# Fitting a nanobody to chloramphenicol acetyltransferase

How does a small protein hold on to a surface that is partly greasy and partly charged? Nonpolar side chains favor being covered, while charged groups give up their surrounding water only at a cost. That was the problem posed by a largely helical site on chloramphenicol acetyltransferase from Pseudomonadota, where valine, isoleucine and leucine lie among acidic residues. Every structure and outcome here was predicted by computation, and none was checked in the laboratory.

The target sequence: MPHKHQRSTVVGNSPVSVGRFTYGYDNINIREWGEGAPLSIGAFCSIGSSIKIFLGGNHRSDWITTFPFGHIYQHDLGGQNITGHPASKGGVEIGNDVWIGEGATIMSGIKIGNGAIIAANATVTKNVDHYSIAGGNPASLIKKRFNEKIIELLLKLSWWDLPLENIKVVMPILSDAPNIATLKALLEIYRQ

The starting nanobody: QVQLQESGGGLVQAGGSLRLSCAASGTISSIVLAGWYRQAPGKEREFVATIIGEDIILYADSVKGRFTISRDNAKNTVYLQMNSLKPEDTAVYYCAVLLGRNSDEAYWGQGTQVTVSS

In silico complex, binder last:
Amino acid sequence: MPHKHQRSTVVGNSPVSVGRFTYGYDNINIREWGEGAPLSIGAFCSIGSSIKIFLGGNHRSDWITTFPFGHIYQHDLGGQNITGHPASKGGVEIGNDVWIGEGATIMSGIKIGNGAIIAANATVTKNVDHYSIAGGNPASLIKKRFNEKIIELLLKLSWWDLPLENIKVVMPILSDAPNIATLKALLEIYRQ
Amino acid sequence: QVQLQESGGGLVQAGGSLRLSCAASGTISSIVLAGWYRQAPGKEREFVATIIGEDIILYADSVKGRFTISRDNAKNTVYLQMNSLKPEDTAVYYCAVLLGRNSDEAYWGQGTQVTVSS
Repeated sequence: MPHKHQRSTVVGNSPVSVGRFTYGYDNINIREWGEGAPLSIGAFCSIGSSIKIFLGGNHRSDWITTFPFGHIYQHDLGGQNITGHPASKGGVEIGNDVWIGEGATIMSGIKIGNGAIIAANATVTKNVDHYSIAGGNPASLIKKRFNEKIIELLLKLSWWDLPLENIKVVMPILSDAPNIATLKALLEIYRQ
Repeated sequence: QVQLQESGGGLVQAGGSLRLSCAASGTISSIVLAGWYRQAPGKEREFVATIIGEDIILYADSVKGRFTISRDNAKNTVYLQMNSLKPEDTAVYYCAVLLGRNSDEAYWGQGTQVTVSS
């Protein structure tokens, strides 16, 4: 699938958008049951194989039964007027410059911040902050990629939003360890 | 309109030196970021050197210690001094610049051929 441009599509009832230069979108098994919760994925993401993203399908743990009488076998069991199944905790938002490792699962309603890394086989049940590495089942913070000052400067720079020709020029800088003086200089040029 | 004029390329023996220049004209804006890139036949364009402002300089590992990027603000010109040249340095060299502050647009030169004979 071409991935040089932002793309939009619909999976079932769920709007899906994918930012420019994100690759591996076709590896995602998007799980939805008509709830209409959206999926957005930013630019320059690296998406591993066998990814699963839930946009709904939640059963009610706060009802006497978890069985979805209003959705499954409704005519056999008389559930035609029961509402509240399937449920969703909302859409999934994945930021820019995110790396999602092979086999990861992302639950409905999750936000994954810019520059985050989701370790292989992680099950993400809570939001992941910008520039954080999360892993495990349930996933938890392993570490921040950088100190708070560098993260602040990177978020202000938002290099993934720059015109393509500018990205090509600064790409060697982006492909190296961050340096506060360098990031400040780029901010002077692009973001004042 | 902005024009970039590259010069200084040519044929040189291995171990020799060349100095490339990239002058910006058609604008009152100063160069705030500049870089040199090169492309050999059949290969992808690769980074060589960049300079941001006066003080921040980065080189590709393959040229570090042999090449020096510099600028002359009065002439709105960026230079690449290439010493100890090797046949592997043979390529078309391109400059790219950003002019003024808050520029959203990069300008690229037409390229200048550097050929290093063994």

Numbering runs sequentially along each chain rather than by an antibody scheme. The binder has 118 residues, so any residue numbered above that belongs to the target.

At the start, the binder's Val32 and Leu33 in CDR1 rested on the target's Ile189. CDR2 covered Pro172, Ile173 and Thr182, CDR3 reached Glu165, Glu188 and Tyr190, and the framework contributed Tyr37, Phe47 and Trp108. At each step, a script altered the best design so far.

## Step 1: Asp104Glu

We begin in CDR3 with Asp104Glu, which ranked about the same as the starting design. The aspartate had only grazed the target's Pro163 and Asn166, and the glutamate did likewise. Elsewhere, Arg101 lost its packing on Gln192. Lengthening the acid apparently brought no useful partner within reach, so Asp104 stayed.

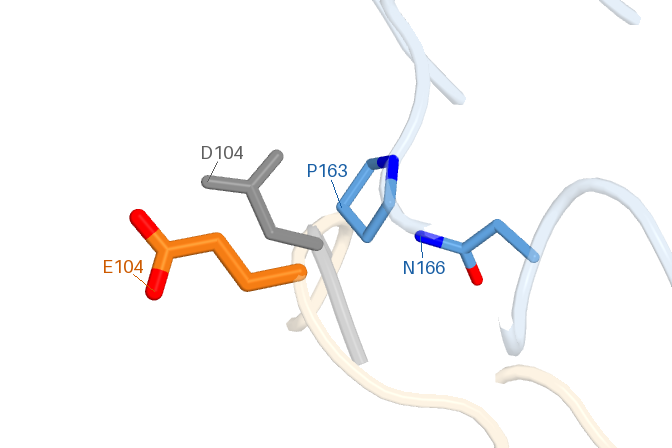
Asp104Glu near Pro163 and Asn166, with the old side chain in gray, the new one in orange and target residues in blue. Dashes in these pictures mark polar contacts in a single prediction; some don't hold up in repeat predictions, and the text doesn't count them.

## Step 2: Leu58Lys

Leu58Lys, in CDR2, ranked better and was carried forward. Leucine had lain against the target's Pro172 and Ile173. Lysine still touched Pro172, but it also hydrogen-bonded to the backbone of Pro172 and Ser175, packed on Asp176 and formed a salt bridge with it. Elsewhere, the backbone of Ala106 gained a hydrogen bond to Asn166, while Thr50 left Ile173 and Arg101 left Gln192.

Lysine is a hydrocarbon stalk with a charged tip, which probably suited this boundary between a nonpolar patch and an acid.

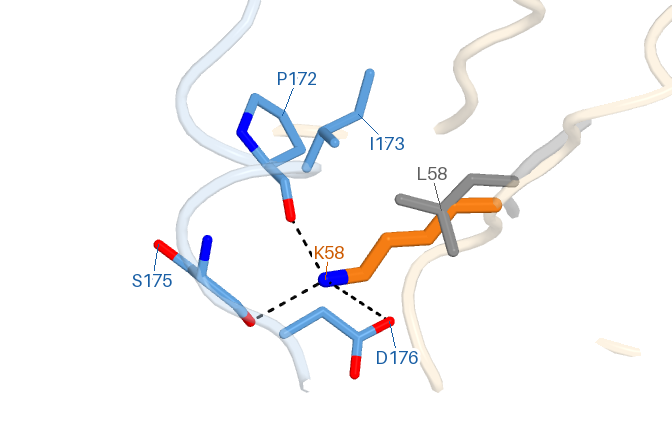
Leu58Lys with the target's Pro172, Ile173, Ser175 and Asp176.

## Step 3: Ile56Phe/Lys58Arg

The CDR2 pair Ile56Phe/Lys58Arg ranked far worse and was discarded. Ile56 had rested on the target's Thr182, and Lys58 had held Asp176, but the new complex could not be modelled with confidence. The aromatic ring may have been too bulky, or arginine's broad tip may have fitted poorly where lysine's had. Because they arrived together, we cannot assign the loss to either.

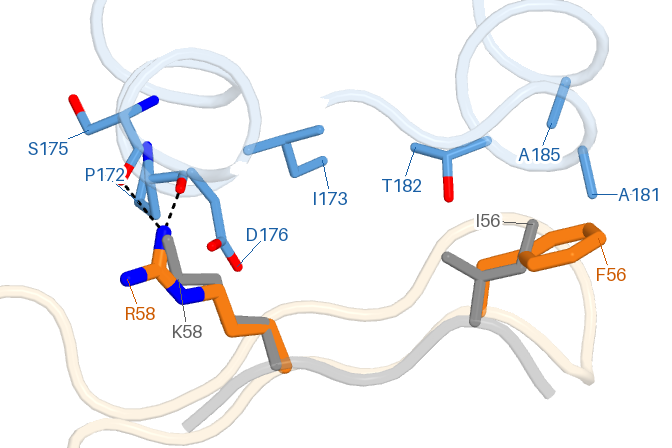
Ile56Phe/Lys58Arg with the target's Pro172, Ile173, Ser175, Asp176, Ala181, Thr182 and Ala185.

## Step 4: Ile52Lys

With Ile52Lys, the design again ranked far worse, and isoleucine was retained. This CDR2 residue had nestled against the target's Ile173 and Leu186, and no reliable binding arrangement emerged with lysine. Compare position 58, where the same side chain had found an acid. Here its charge would probably have been buried among hydrocarbons with nothing to compensate it.

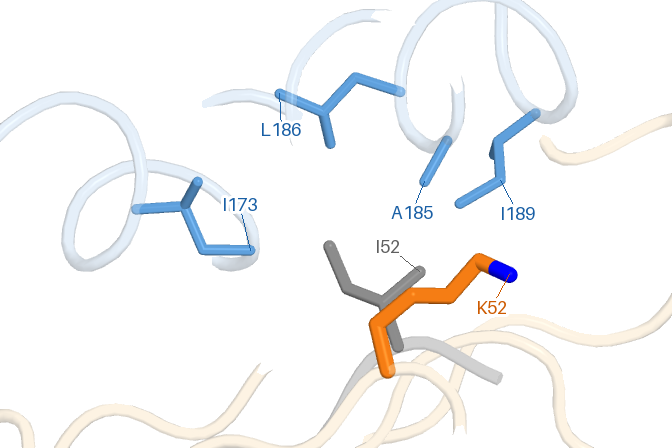
Ile52Lys with the target's Ile173, Ala185, Leu186 and Ile189.

## Step 5: Lys58Asn

Lys58Asn ranked worse, so the lysine stayed. Asparagine merely brushed the target's Ile173 and Asp176, giving up the salt bridge, the backbone hydrogen bonds and the packing on Pro172. In CDR3, Asn102 gained a main-chain hydrogen bond to Ile189, while Arg101 lost its bond to Gln192. Polarity alone seemed insufficient at position 58, where lysine offered both reach and positive charge.

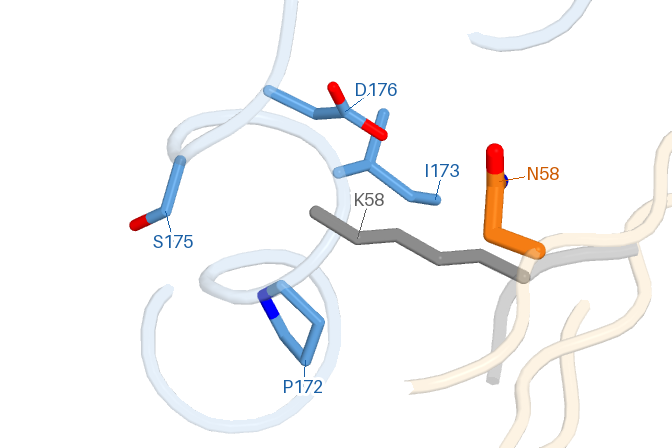
Lys58Asn with the target's Pro172, Ile173, Ser175 and Asp176.

## Step 6: Thr50Asp

Thr50Asp, also in CDR2, ranked far worse and was dropped. Threonine had packed against the target's Pro172, whereas the aspartate variant had no dependable placement on the target. A carboxylate is costly to strip of water, and the nonpolar surface around Pro172 presumably offered little in return.

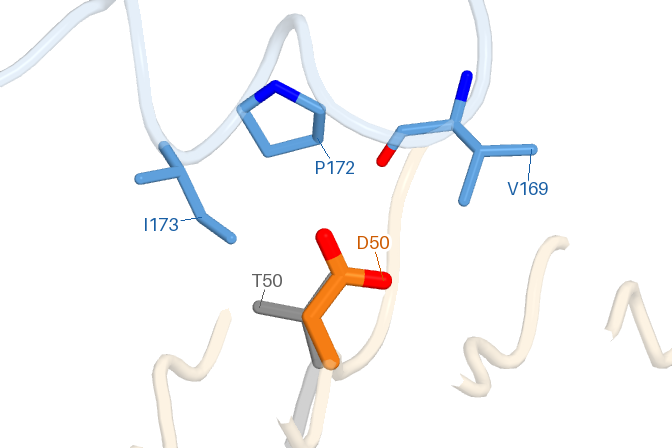
Thr50Asp with the target's Val169, Pro172 and Ile173.

## Step 7: Leu98Lys

The ranking hardly moved with Leu98Lys in CDR3, and leucine remained. It had leaned on the target's Tyr190, and lysine kept that contact while adding Ile189. The lysine's hydrocarbon portion could plausibly stand in for leucine, but its charge found no salt bridge.

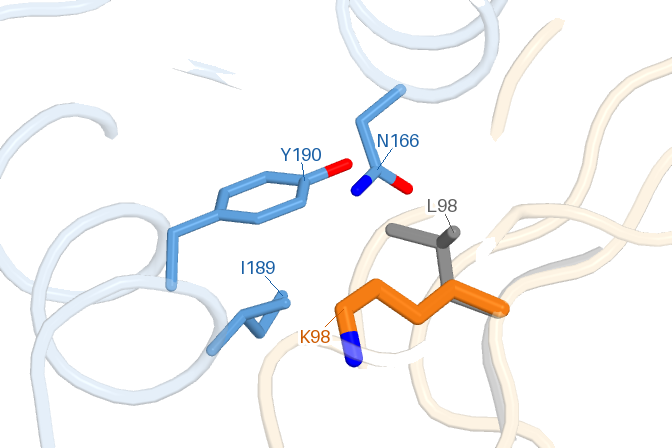
Leu98Lys with the target's Asn166, Ile189 and Tyr190.

## Step 8: Ser103Gly

Ser103Gly ranked better and became the best design so far. This CDR3 serine had scarcely reached the target's Tyr190, and glycine made no lasting contact at all.

The differences lay elsewhere. The binder's Val32 gained packing on Glu188, Ile52 on Ala185 and Ile56 on Ala181. Meanwhile, Leu33 left Ile189, Leu98 left Tyr190 and Arg101 lost its backbone bond to Gln192. Glycine's flexibility may have let this version of the binder settle differently, but the residue's own contacts did not explain the gain.

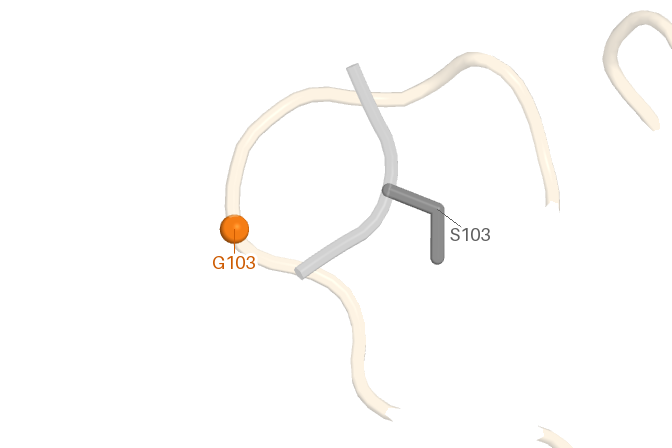
Ser103Gly, with the old binder laid onto the new pose and no target residue close enough to draw.

## Step 9: Thr50Leu/Gly100Arg

Thr50Leu/Gly100Arg ranked better, and both replacements were kept. In CDR2, Thr50 had by now been only skimming the target's Val169 and Ile173, whereas leucine packed on Pro172 and Ile173. In CDR3, Gly100 had hovered near Glu188, Ile189 and Arg191, whereas arginine lay against Glu188 and formed a salt bridge.

The CDR3 backbone also engaged, with Arg101 hydrogen-bonding to the main chain of Glu188 and Ile189, and Gly103 to Asn166. Ile52 lost Ala185 and Leu186, and Lys58 lost its hydrogen bond to Pro172. Each replacement made chemical sense, one covering a nonpolar patch and the other pairing with an acid, but neither was tried alone, so the credit belongs to the pair.

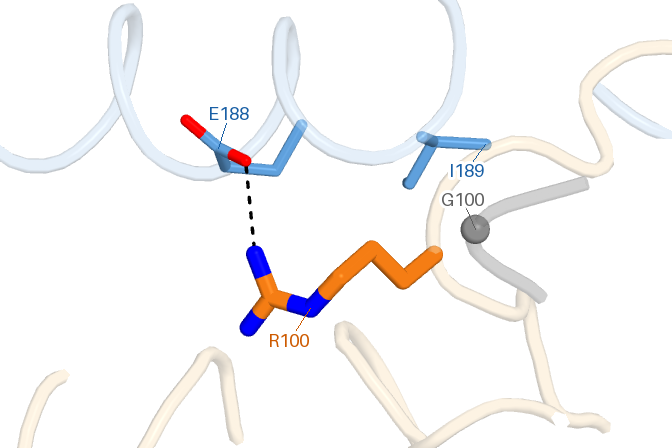
Gly100Arg with the target's Glu188 and Ile189.

## Step 10: Ile56Thr

Ile56Thr left the ranking essentially level and was not adopted. Isoleucine had covered the target's Ala181 and Thr182, while the smaller threonine only just met Thr182. Ala106 also lost its hold on Asn166. However, Val32 picked up Ala185, and Ile52 picked up Thr182 and Ala185, so neighboring residues may have made up the difference.

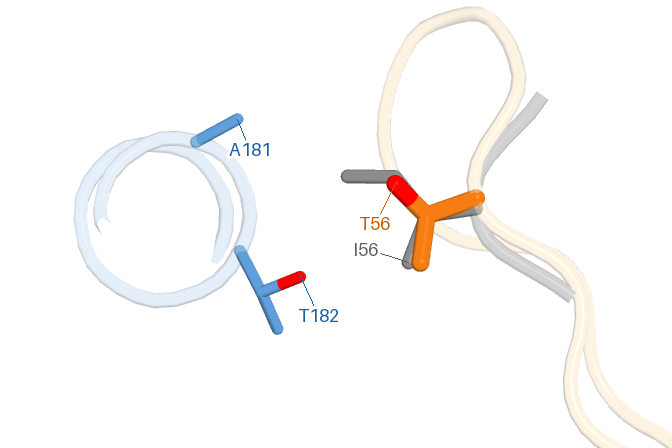
Ile56Thr with the target's Ala181 and Thr182.

## Step 11: Leu50Trp

Leu50Trp ranked far worse, and leucine kept its place. It had fitted against the target's Pro172 and Ile173, but tryptophan yielded no trustworthy model of the complex. The large, rigid ring probably exceeded the available space. Taken with the aspartate result, this suggested that position 50 needed an uncharged side chain of modest size.

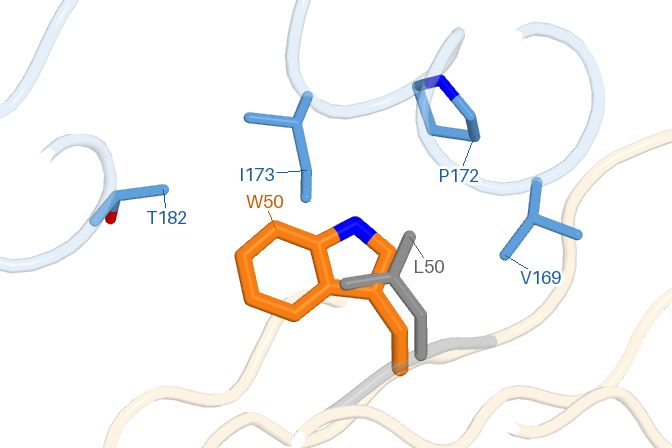
Leu50Trp with the target's Val169, Pro172, Ile173 and Thr182.

## Step 12: Leu33Tyr

In CDR1, Leu33Tyr ranked about even and was set aside. Leucine had made only glancing contact with the target's Val169, Val170 and Leu186. Tyrosine packed on Val169, Val170 and Ile173 and hydrogen-bonded to the backbone of Val169, while Val32 and Ile52 gained packing too.

Why was there no improvement? Lys58 stopped packing on Pro172, and Ala106 lost both its packing on Glu165 and its bond to Asn166. The ring seems to have traded contacts in one place for contacts in another.

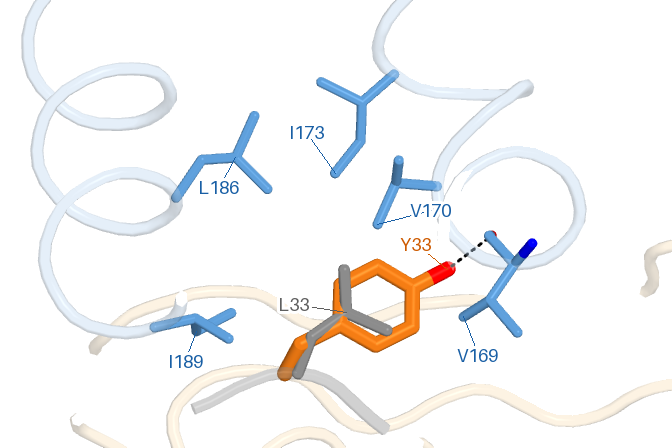
Leu33Tyr with the target's Val169, Val170, Ile173, Leu186 and Ile189.

## Step 13: Ala106Leu

Ala106Leu made no real difference to the ranking, so this CDR3 alanine stayed. It had packed on the target's Glu165 and Asn166, with a backbone hydrogen bond to the latter. Leucine kept the packing and reached Val169, but lost the bond.

Elsewhere, Leu33, Ile52 and Lys58 gained nonpolar contacts, while Leu50 left Pro172, Leu98 left Val169 and Arg100 stopped packing on Glu188. This too looked like an even exchange.

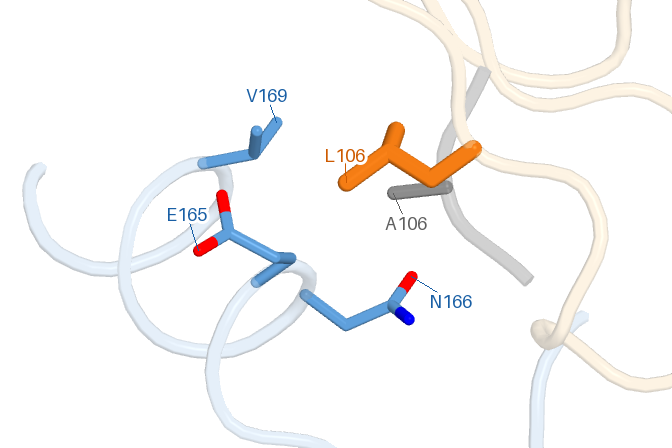
Ala106Leu with the target's Glu165, Asn166 and Val169.

## Step 14: Gly103Ser

Gly103Ser, which restored the original residue, ranked better and was kept. By this point, the glycine's backbone was hydrogen-bonded to the target's Asn166 and to the main chain of Ile189. Serine preserved those bonds and added packing on Ile189 and Tyr190. Ile52 also regained Ala185, and Arg101 met Arg191.

Notice that opposite replacements at this position had each helped, with Thr50Leu/Gly100Arg arriving between them. That pair had apparently drawn the loop against the target, giving serine a surface it had previously lacked.

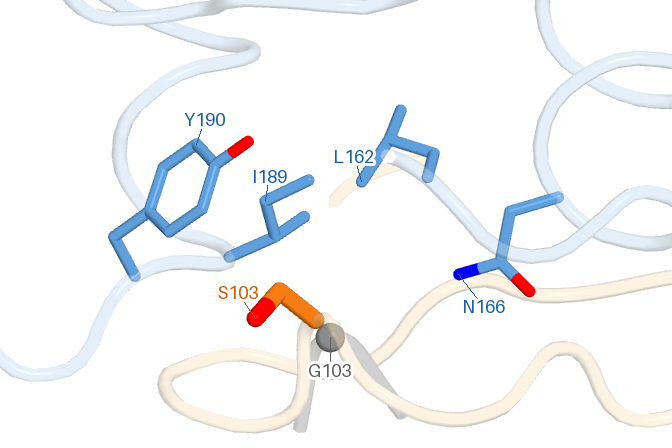
Gly103Ser with the target's Leu162, Asn166, Ile189 and Tyr190.

## Step 15: Leu99Met

Leu99Met ranked far worse and was not carried forward. Both side chains made only faint contact with the target's Ile189, so direct contacts did not account for the drop. Although Lys58 gained Ile173, the neighbors in CDR3 loosened. Arg100 stopped packing on Glu188, and Arg101 and Asn102 lost their main-chain bonds to Glu188 and Ile189, respectively. The branched leucine may have supported the loop's shape in a way that flexible methionine could not.

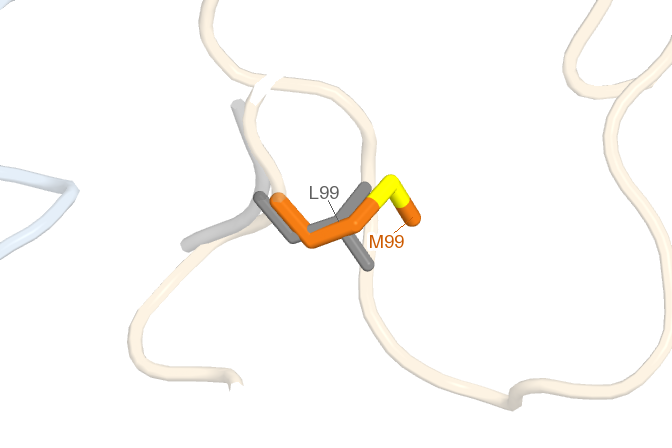
Leu99Met, with no target residue close enough to draw.

## The final design

The best design overall came from step 14. It carried Thr50Leu/Leu58Lys/Gly100Arg, ranked far better than the start and had a confidently predicted interface.

Its sequence: QVQLQESGGGLVQAGGSLRLSCAASGTISSIVLAGWYRQAPGKEREFVALIIGEDIIKYADSVKGRFTISRDNAKNTVYLQMNSLKPEDTAVYYCAVLLRRNSDEAYWGQGTQVTVSS

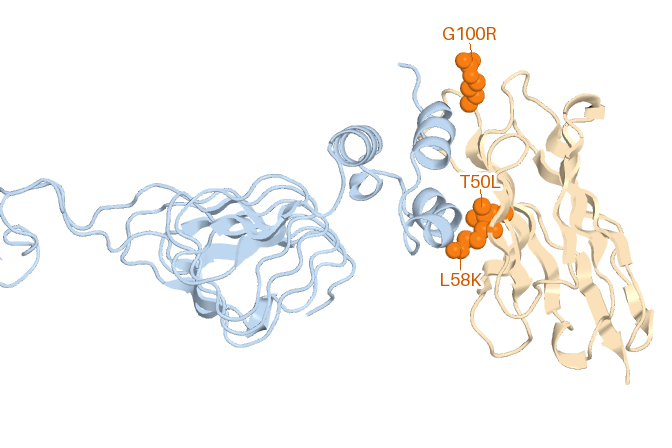
The final complex, with the target in pale blue, the binder in pale orange and side chains that differ from the start as orange spheres.

## What this target wants from a binder

The predictions favored medium-sized nonpolar side chains over the target's greasy center. The binder's Leu50 and Ile52 covered Pro172, Ile173, Ala185 and Leu186, with Val32 on Leu186 and Ile189. In the framework, which was never varied, Phe47 met Pro172, while Tyr37 and Trp108 combined packing on Val169 with hydrogen bonds.

Beside that center, they favored long, positive side chains facing acids: Lys58 at Asp176 and, in combination with Leu50, Arg100 at Glu188. They also favored a CDR3 whose backbone bonded to Asn166, Glu188 and Ile189, with leucine at 99 and, once the loop lay close, serine at 103. Positions 33, 56, 98, 104 and 106 tolerated the single replacements tried, without benefit.

The predictions argued against aspartate or tryptophan at 50, lysine at 52, a short neutral side chain at 58, the Ile56Phe/Lys58Arg pair, and methionine at 99, where even a residue that hardly met the target appeared to matter for holding the loop in place.